Side-chain replacements in a minibinder for PasA

The target was the PasA protein from Gammaproteobacteria.

Target sequence: MTSVARTNQLLYQAELLLALGADARTEEVNRDEHATARRMALEEAALGQLELALNALLREVAEHTDLTHDDWRAWLQATSVPVAELERLRSLADDAESWLAMLLERLRALHGDEGAARREAPRRLIASAGEPTLAETLRWCHREFRALLPSLREGSSEW

Starting binder sequence: SPKTPEEAREIFEDVLSILKKLDGSIEEEDVEWALEVVKDNFPLSEEGIEEAEKLAEEAKAAL

Folding the sequences together gives this model.
Amino acid sequence: MTSVARTNQLLYQAELLLALGADARTEEVNRDEHATARRMALEEAALGQLELALNALLREVAEHTDLTHDDWRAWLQATSVPVAELERLRSLADDAESWLAMLLERLRALHGDEGAARREAPRRLIASAGEPTLAETLRWCHREFRALLPSLREGSSEW
Amino acid sequence: SPKTPEEAREIFEDVLSILKKLDGSIEEEDVEWALEVVKDNFPLSEEGIEEAEKLAEEAKAAL
């Protein structure tokens, strides 16, 4: 399997989990406690697959270099990255308004003690003004991730 | 065993249906993504690949 195919595979797996999570949110409205736990599990699993897809993208972009990026945390701490595609991703990650900055923040929560998904009360099914749900954030990240790939890969293929 | 053209059609339509569910609409970029997903995630026969590529062209034409 190529590195490109692996990135696509992981992103598609995240897509499947997001779709299942949407179904579980419908069941949650009916006060099925297993549906709440299932929805939270599916949302965190989708986030986990997006993490794996991000790590795969970093390997894909670094494929023709001596650099090894097994994890986005190690990539963020790297001091020198002479690859234009990695610099583009780093600039995106440094933009607090970007989808990638939001993804990274959710990943920090996923790895913490409170997790990324939250139990929601019925009175709070509508997010407060200006605050998206985890599911909304992850759909945005998934779409933006997909949208980035063609232009990022065109830069690589020119060489 | 490699997916037949009929199986490839069902898979391609399912992938597009999932994208429409998540995004609300389908654009050419989504059709191209669905084609890449089908080719990358499923073992297609040569005839299955041809069918998926045909379906992608048909789907783009229908937008």

Every structure and binding effect described here was predicted by computation, and none was measured.

The first candidate carried Val15→Arg in the binder's first helix and was a poorer predicted binder. Valine had packed against target Tyr12, whereas arginine left the complex without a reliable modelled arrangement. Its long side chain may have fitted badly, despite the opposite charge of target Glu15 nearby. The starting design remained the baseline.

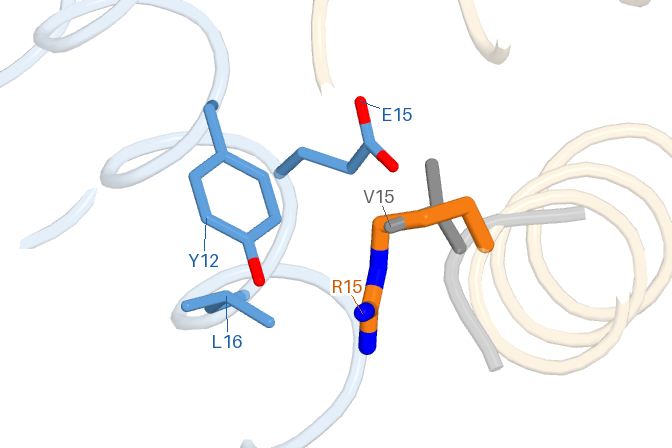
Val15→Arg is shown near target Tyr12, Glu15 and Leu16, with the old side chain gray, the new one orange and target residues blue. Here and below, any dashes link polar atoms that lie close in one sampled model; the text follows the consensus of the predictions, so the two can differ.

With Val15→His, predicted affinity increased. Histidine kept the contact with target Tyr12 while also packing against and hydrogen bonding to target Glu15, so its compact, polar ring seemed to suit both neighbours. Elsewhere, binder Glu36 gained a hydrogen bond to target Asn8 and a salt bridge to target Arg153. This candidate became the baseline.

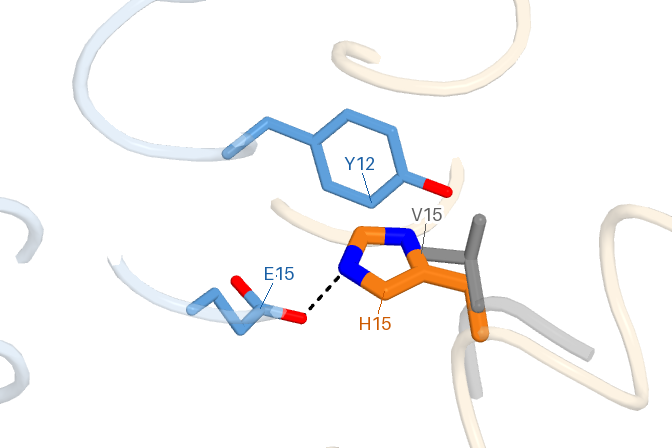
Val15→His is shown with target Tyr12 and Glu15.

His15→Leu was predicted to be damaging. Leucine still lay against target Tyr12 but could not hydrogen bond to target Glu15, and the new contacts of binder Glu36 disappeared. Hydrophobic packing alone apparently could not match histidine, which was retained.

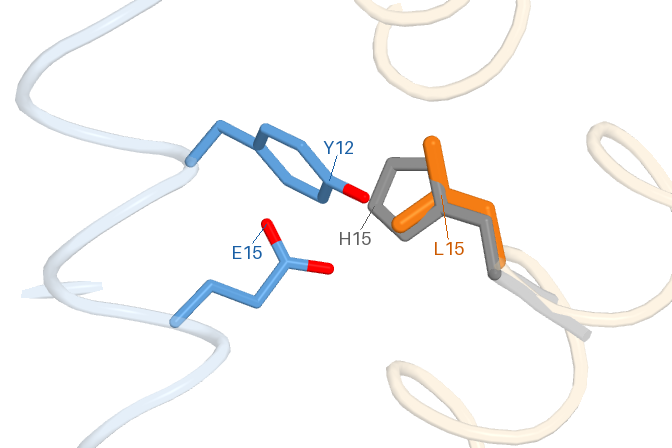
His15→Leu is shown with target Tyr12 and Glu15.

Combining His15→Ala, Glu27→Asp and Asp30→Asn decreased predicted affinity. Alanine lost target Tyr12 and only grazed target Glu15. Binder Asp27 kept the loop's salt bridge to target Arg143, but the neutral Asn30 gave up those to target Arg143 and Arg146, and the binder shifted on the target. Either site of lost contact could have been responsible, and the baseline stood.

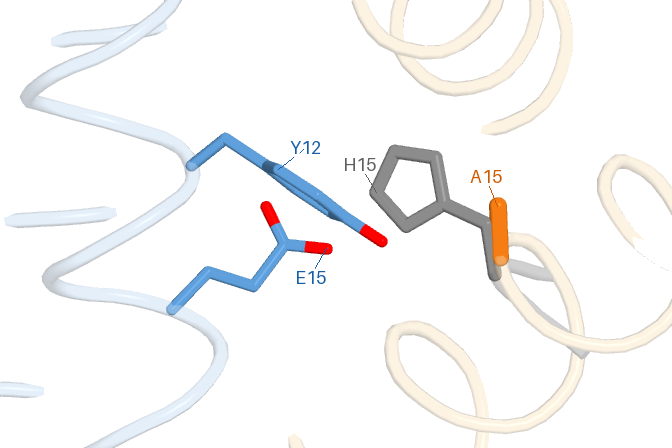
His15→Ala is shown with target Tyr12 and Glu15.

A candidate with Leu19→Tyr, Glu29→Val and Glu36→Asp was a much poorer predicted binder. Tyrosine added a hydrogen bond to the existing packing on target Glu15, but valine lost a faint contact with target Ala147, and the shorter Asp36 no longer held target Asn8 or Arg153. Binder Ile18, Asp23 and Asn41 also lost interactions. The replacements were discarded with their separate effects unresolved.

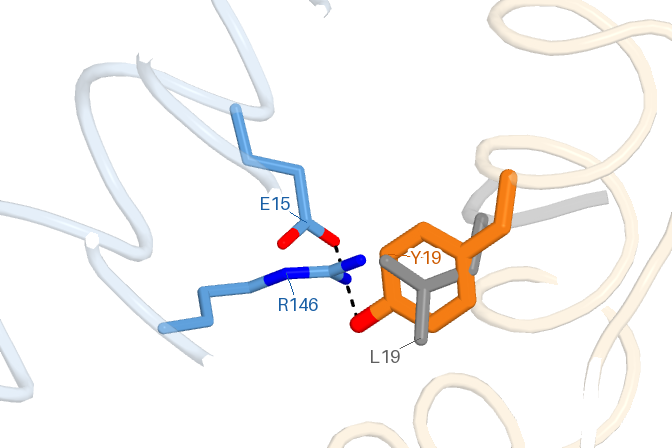
Leu19→Tyr is shown with target Glu15 and Arg146.

Asp23→Asn left predicted affinity about the same. The amide still packed against target Arg143 but lacked the aspartate's salt bridges to target Arg143 and Arg146. Those bridges seemed dispensable, perhaps because binder Glu27 and Asp30 already offered negative charge there. The baseline was kept.

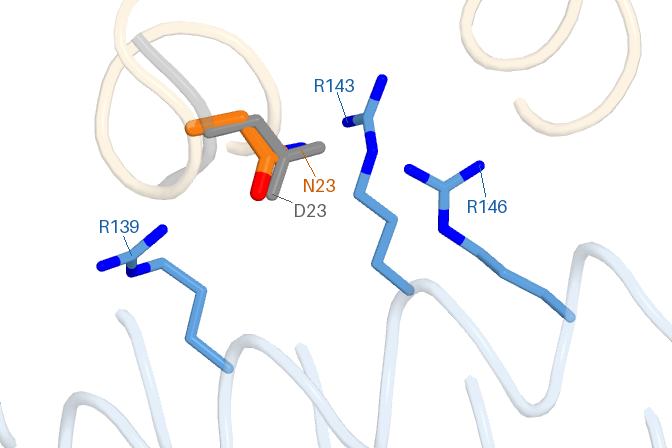
Asp23→Asn is shown with target Arg139, Arg143 and Arg146.

Together, Ile18→Ser, Leu19→His and Glu32→Gly were predicted to be severely damaging. Binder Ile18 and Leu19 had both packed on target Glu15, while Glu32 had no lasting target contact. No dependable complex emerged for this candidate, and it was dropped. Lost hydrophobic packing was a plausible cause, as was glycine's tendency to destabilize a helix.

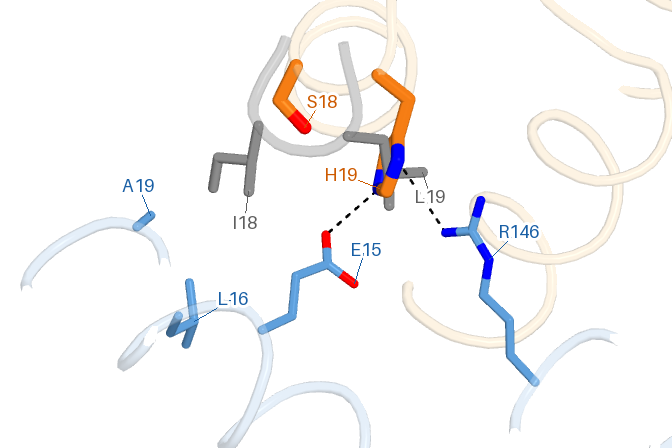
Leu19→His and Ile18→Ser are shown near target Glu15, Leu16, Ala19 and Arg146.

Glu29→Gln, in the binder's second helix, was predicted to be advantageous. Glutamate had brushed target Ala147, and glutamine brushed both that residue and target Arg143. Such light contacts did not explain the gain, although it showed that a position near an arginine need not favor an acid. This candidate became the baseline.

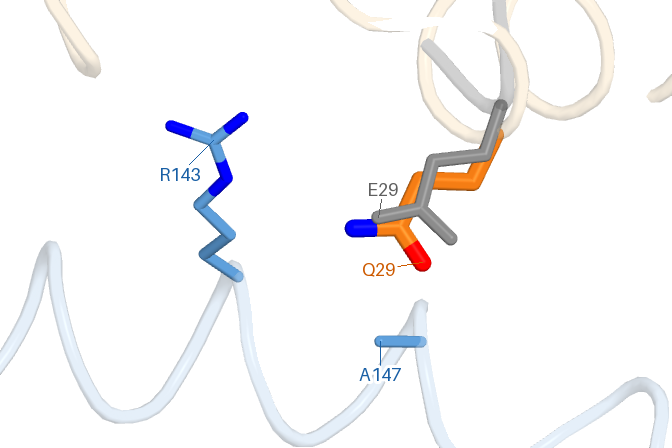
Glu29→Gln is shown with target Arg143 and Ala147.

Asp40→Gln was predicted to be tolerated, with little net change. A hydrogen bond to target Asn8 gave way to packing on target Ala5, and binder Asn41 lost contact with target Tyr12. Gains and losses may have balanced, and the replacement was not carried forward.

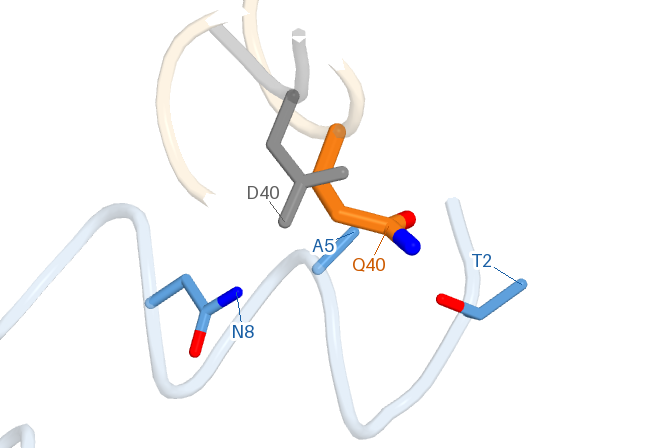
Asp40→Gln is shown with target Thr2, Ala5 and Asn8.

Predicted affinity also held roughly steady with Asp23→Glu, Glu28→Val and Lys54→Arg. Glutamate formed a salt bridge with target Arg143, whereas the baseline's aspartate had packed on that residue and bridged to target Arg146. Binder Leu22 lost a backbone hydrogen bond to target Arg139. Binder positions 28 and 54 had no persistent target contact before or after. The baseline was unchanged.

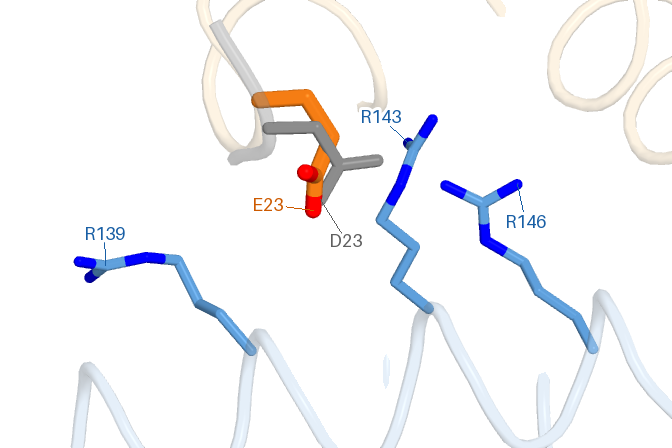
Asp23→Glu is shown with target Arg139, Arg143 and Arg146.

The combination of Asp23→Asn, Glu36→Gln and Asp40→Ser gave a better predicted binder. Serine kept the hydrogen bond to target Asn8 and added packing on target Ala5. Binder Asn41 left target Tyr12 and gained a hydrogen bond to the backbone of target Ala5, while binder Gln29 settled against target Arg143. Asn23 and Gln36 made only faint contacts, giving up salt bridges to target Arg146 and Arg153, respectively. The small serine may have allowed a closer fit, but no single replacement could be credited. All three entered the baseline.

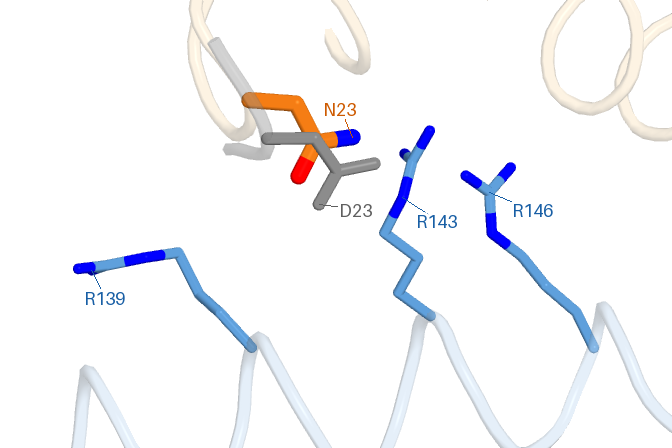
Asp23→Asn is shown with target Arg139, Arg143 and Arg146.

Ser40→Phe sharply decreased predicted affinity. The ring packed on target Asn8 and Gln9, replacing serine's contact with target Ala5 and its hydrogen bond to Asn8. Neighbouring binder Asn41 lost its hold on target Ala5 and Gln9, suggesting that a bulky, rigid group disturbed this end of the interface. Serine stayed.

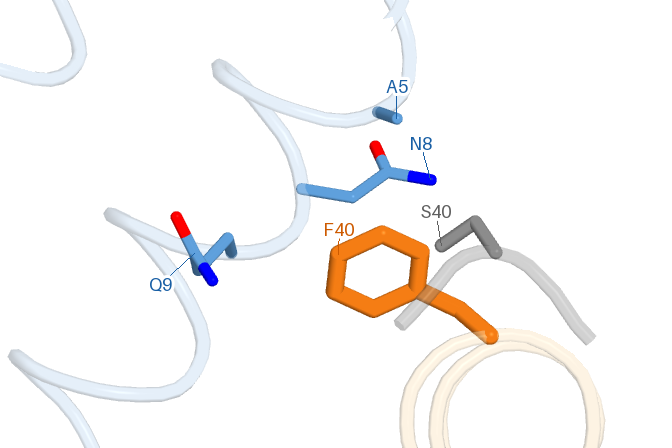
Ser40→Phe is shown with target Ala5, Asn8 and Gln9.

Asp30→Trp produced a far poorer predicted binder. Tryptophan packed against target Arg143 and Arg146 but could not reproduce the aspartate's salt bridges, and binder Glu27 and Gln29 also lost their interactions with Arg143. Charge pairing appeared to matter here, though the added bulk could have contributed. The baseline kept Asp30.

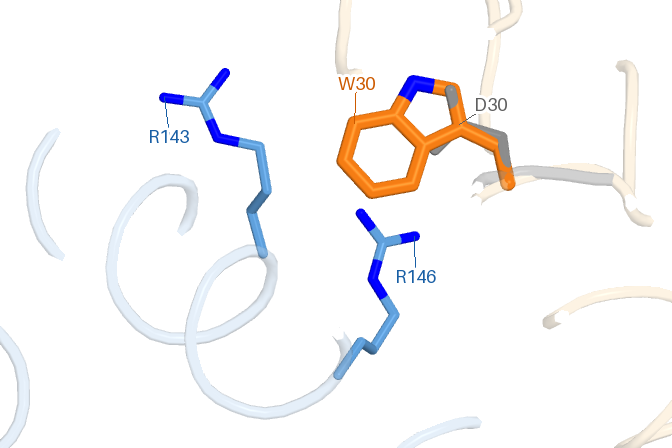
Asp30→Trp is shown with target Arg143 and Arg146.

For Leu22→Asp, the predicted damage was large. Leucine had rested against target Leu18, Ala19 and Arg139, whereas aspartate made no stable target contact. Binder Leu19 also came away from target Glu15. A short, charged side chain was probably ill suited to this largely nonpolar patch, even with an arginine beside it, and leucine was retained.

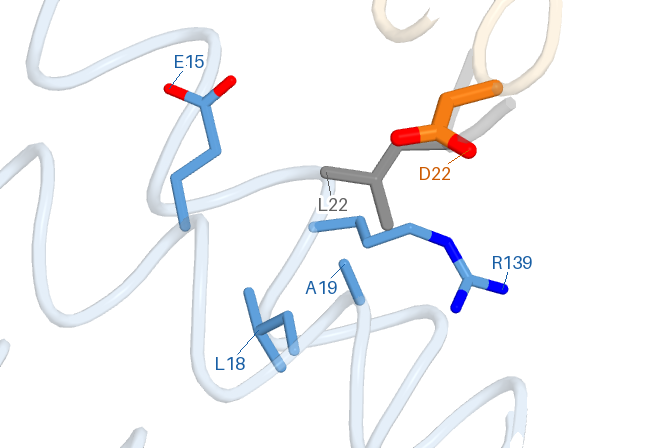
Leu22→Asp is shown with target Glu15, Leu18, Ala19 and Arg139.

Gln29→Phe made little difference to predicted affinity. Phenylalanine preserved the packing on target Arg143 and extended it to target Ala147. The site evidently had room for a ring, but the extra contact brought no clear benefit, so the baseline stood.

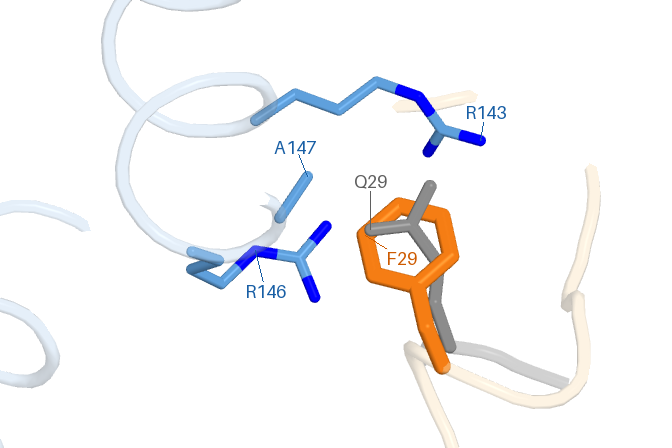
Gln29→Phe is shown with target Arg143, Arg146 and Ala147.

With Gln36→Pro, predicted affinity fell steeply. Both residues only skimmed target Asn8, so direct contact explained little. Proline lacks a backbone amide hydrogen and may have distorted the binder's second helix. Consistent with this, binder Asn41 exchanged its hydrogen bond to the backbone of target Ala5 for packing on target Tyr12. The replacement was rejected.

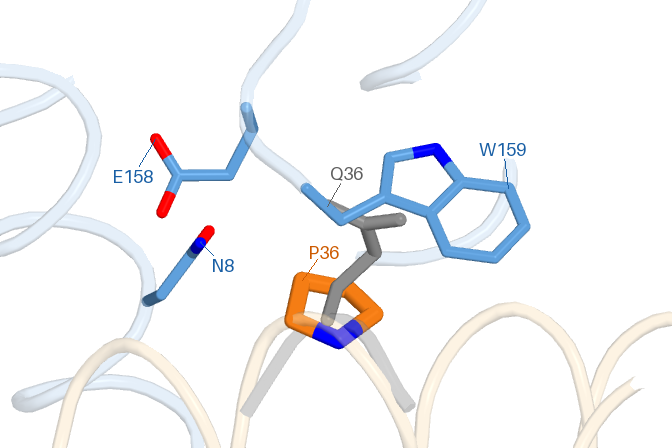
Gln36→Pro is shown with target Asn8, Glu158 and Trp159.

A candidate bearing Leu19→Ile, Leu22→Arg and Phe42→Leu was a much poorer predicted binder. The original residues had packed, respectively, on target Glu15, on the patch around target Leu18 and on target Tyr12. The altered binder could not be placed with confidence. A charge at binder position 22 was again a plausible cause, but the other replacements could not be excluded, and none was kept.

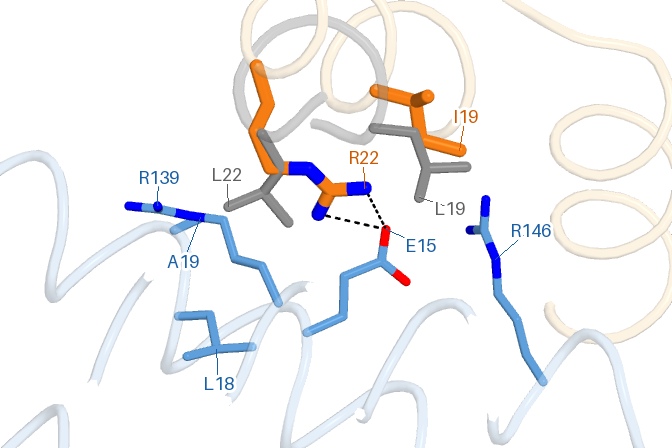
Leu22→Arg and Leu19→Ile are shown near target Glu15, Leu18, Ala19, Arg139 and Arg146.

The best design therefore carried Val15→His, Asp23→Asn, Glu29→Gln, Glu36→Gln and Asp40→Ser. It was a far better predicted binder than the starting design, with a confidently modelled interface.

Final binder sequence: SPKTPEEAREIFEDHLSILKKLNGSIEEQDVEWALQVVKSNFPLSEEGIEEAEKLAEEAKAAL

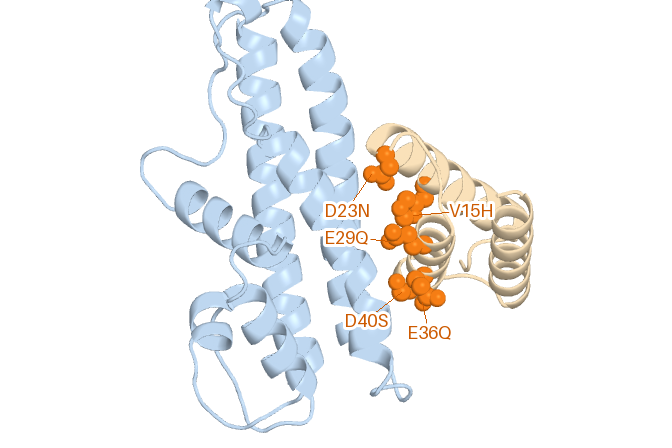
The final complex is shown with the target pale blue, the binder pale orange and side chains that differ from the start as orange spheres.

For this target, the predictions favored histidine at binder position 15, meeting both target Tyr12 and Glu15, and hydrophobic leucine at position 22, against target Leu18, Ala19 and Arg139. They favored an acid at binder position 30, paired with target Arg143 and Arg146, while positions 23, 29 and 36 needed no charge. A small polar residue at binder position 40 was part of the best combination, beside Asn41 and facing target Ala5 and Asn8.

The remaining contacts came from residues never replaced alone. Binder Trp33 packed on target Asn8, Leu11, Tyr12 and Arg146 and hydrogen bonded to target Glu15. Binder Val37 and Phe42 lay against target Tyr12, Leu19 against target Glu15, and Glu27 paired with target Arg143. Within the binder, the predictions disfavored arginine or a purely aliphatic residue at position 15, charge at 22, large aromatic groups at 30 and 40, and proline within the second helix at 36.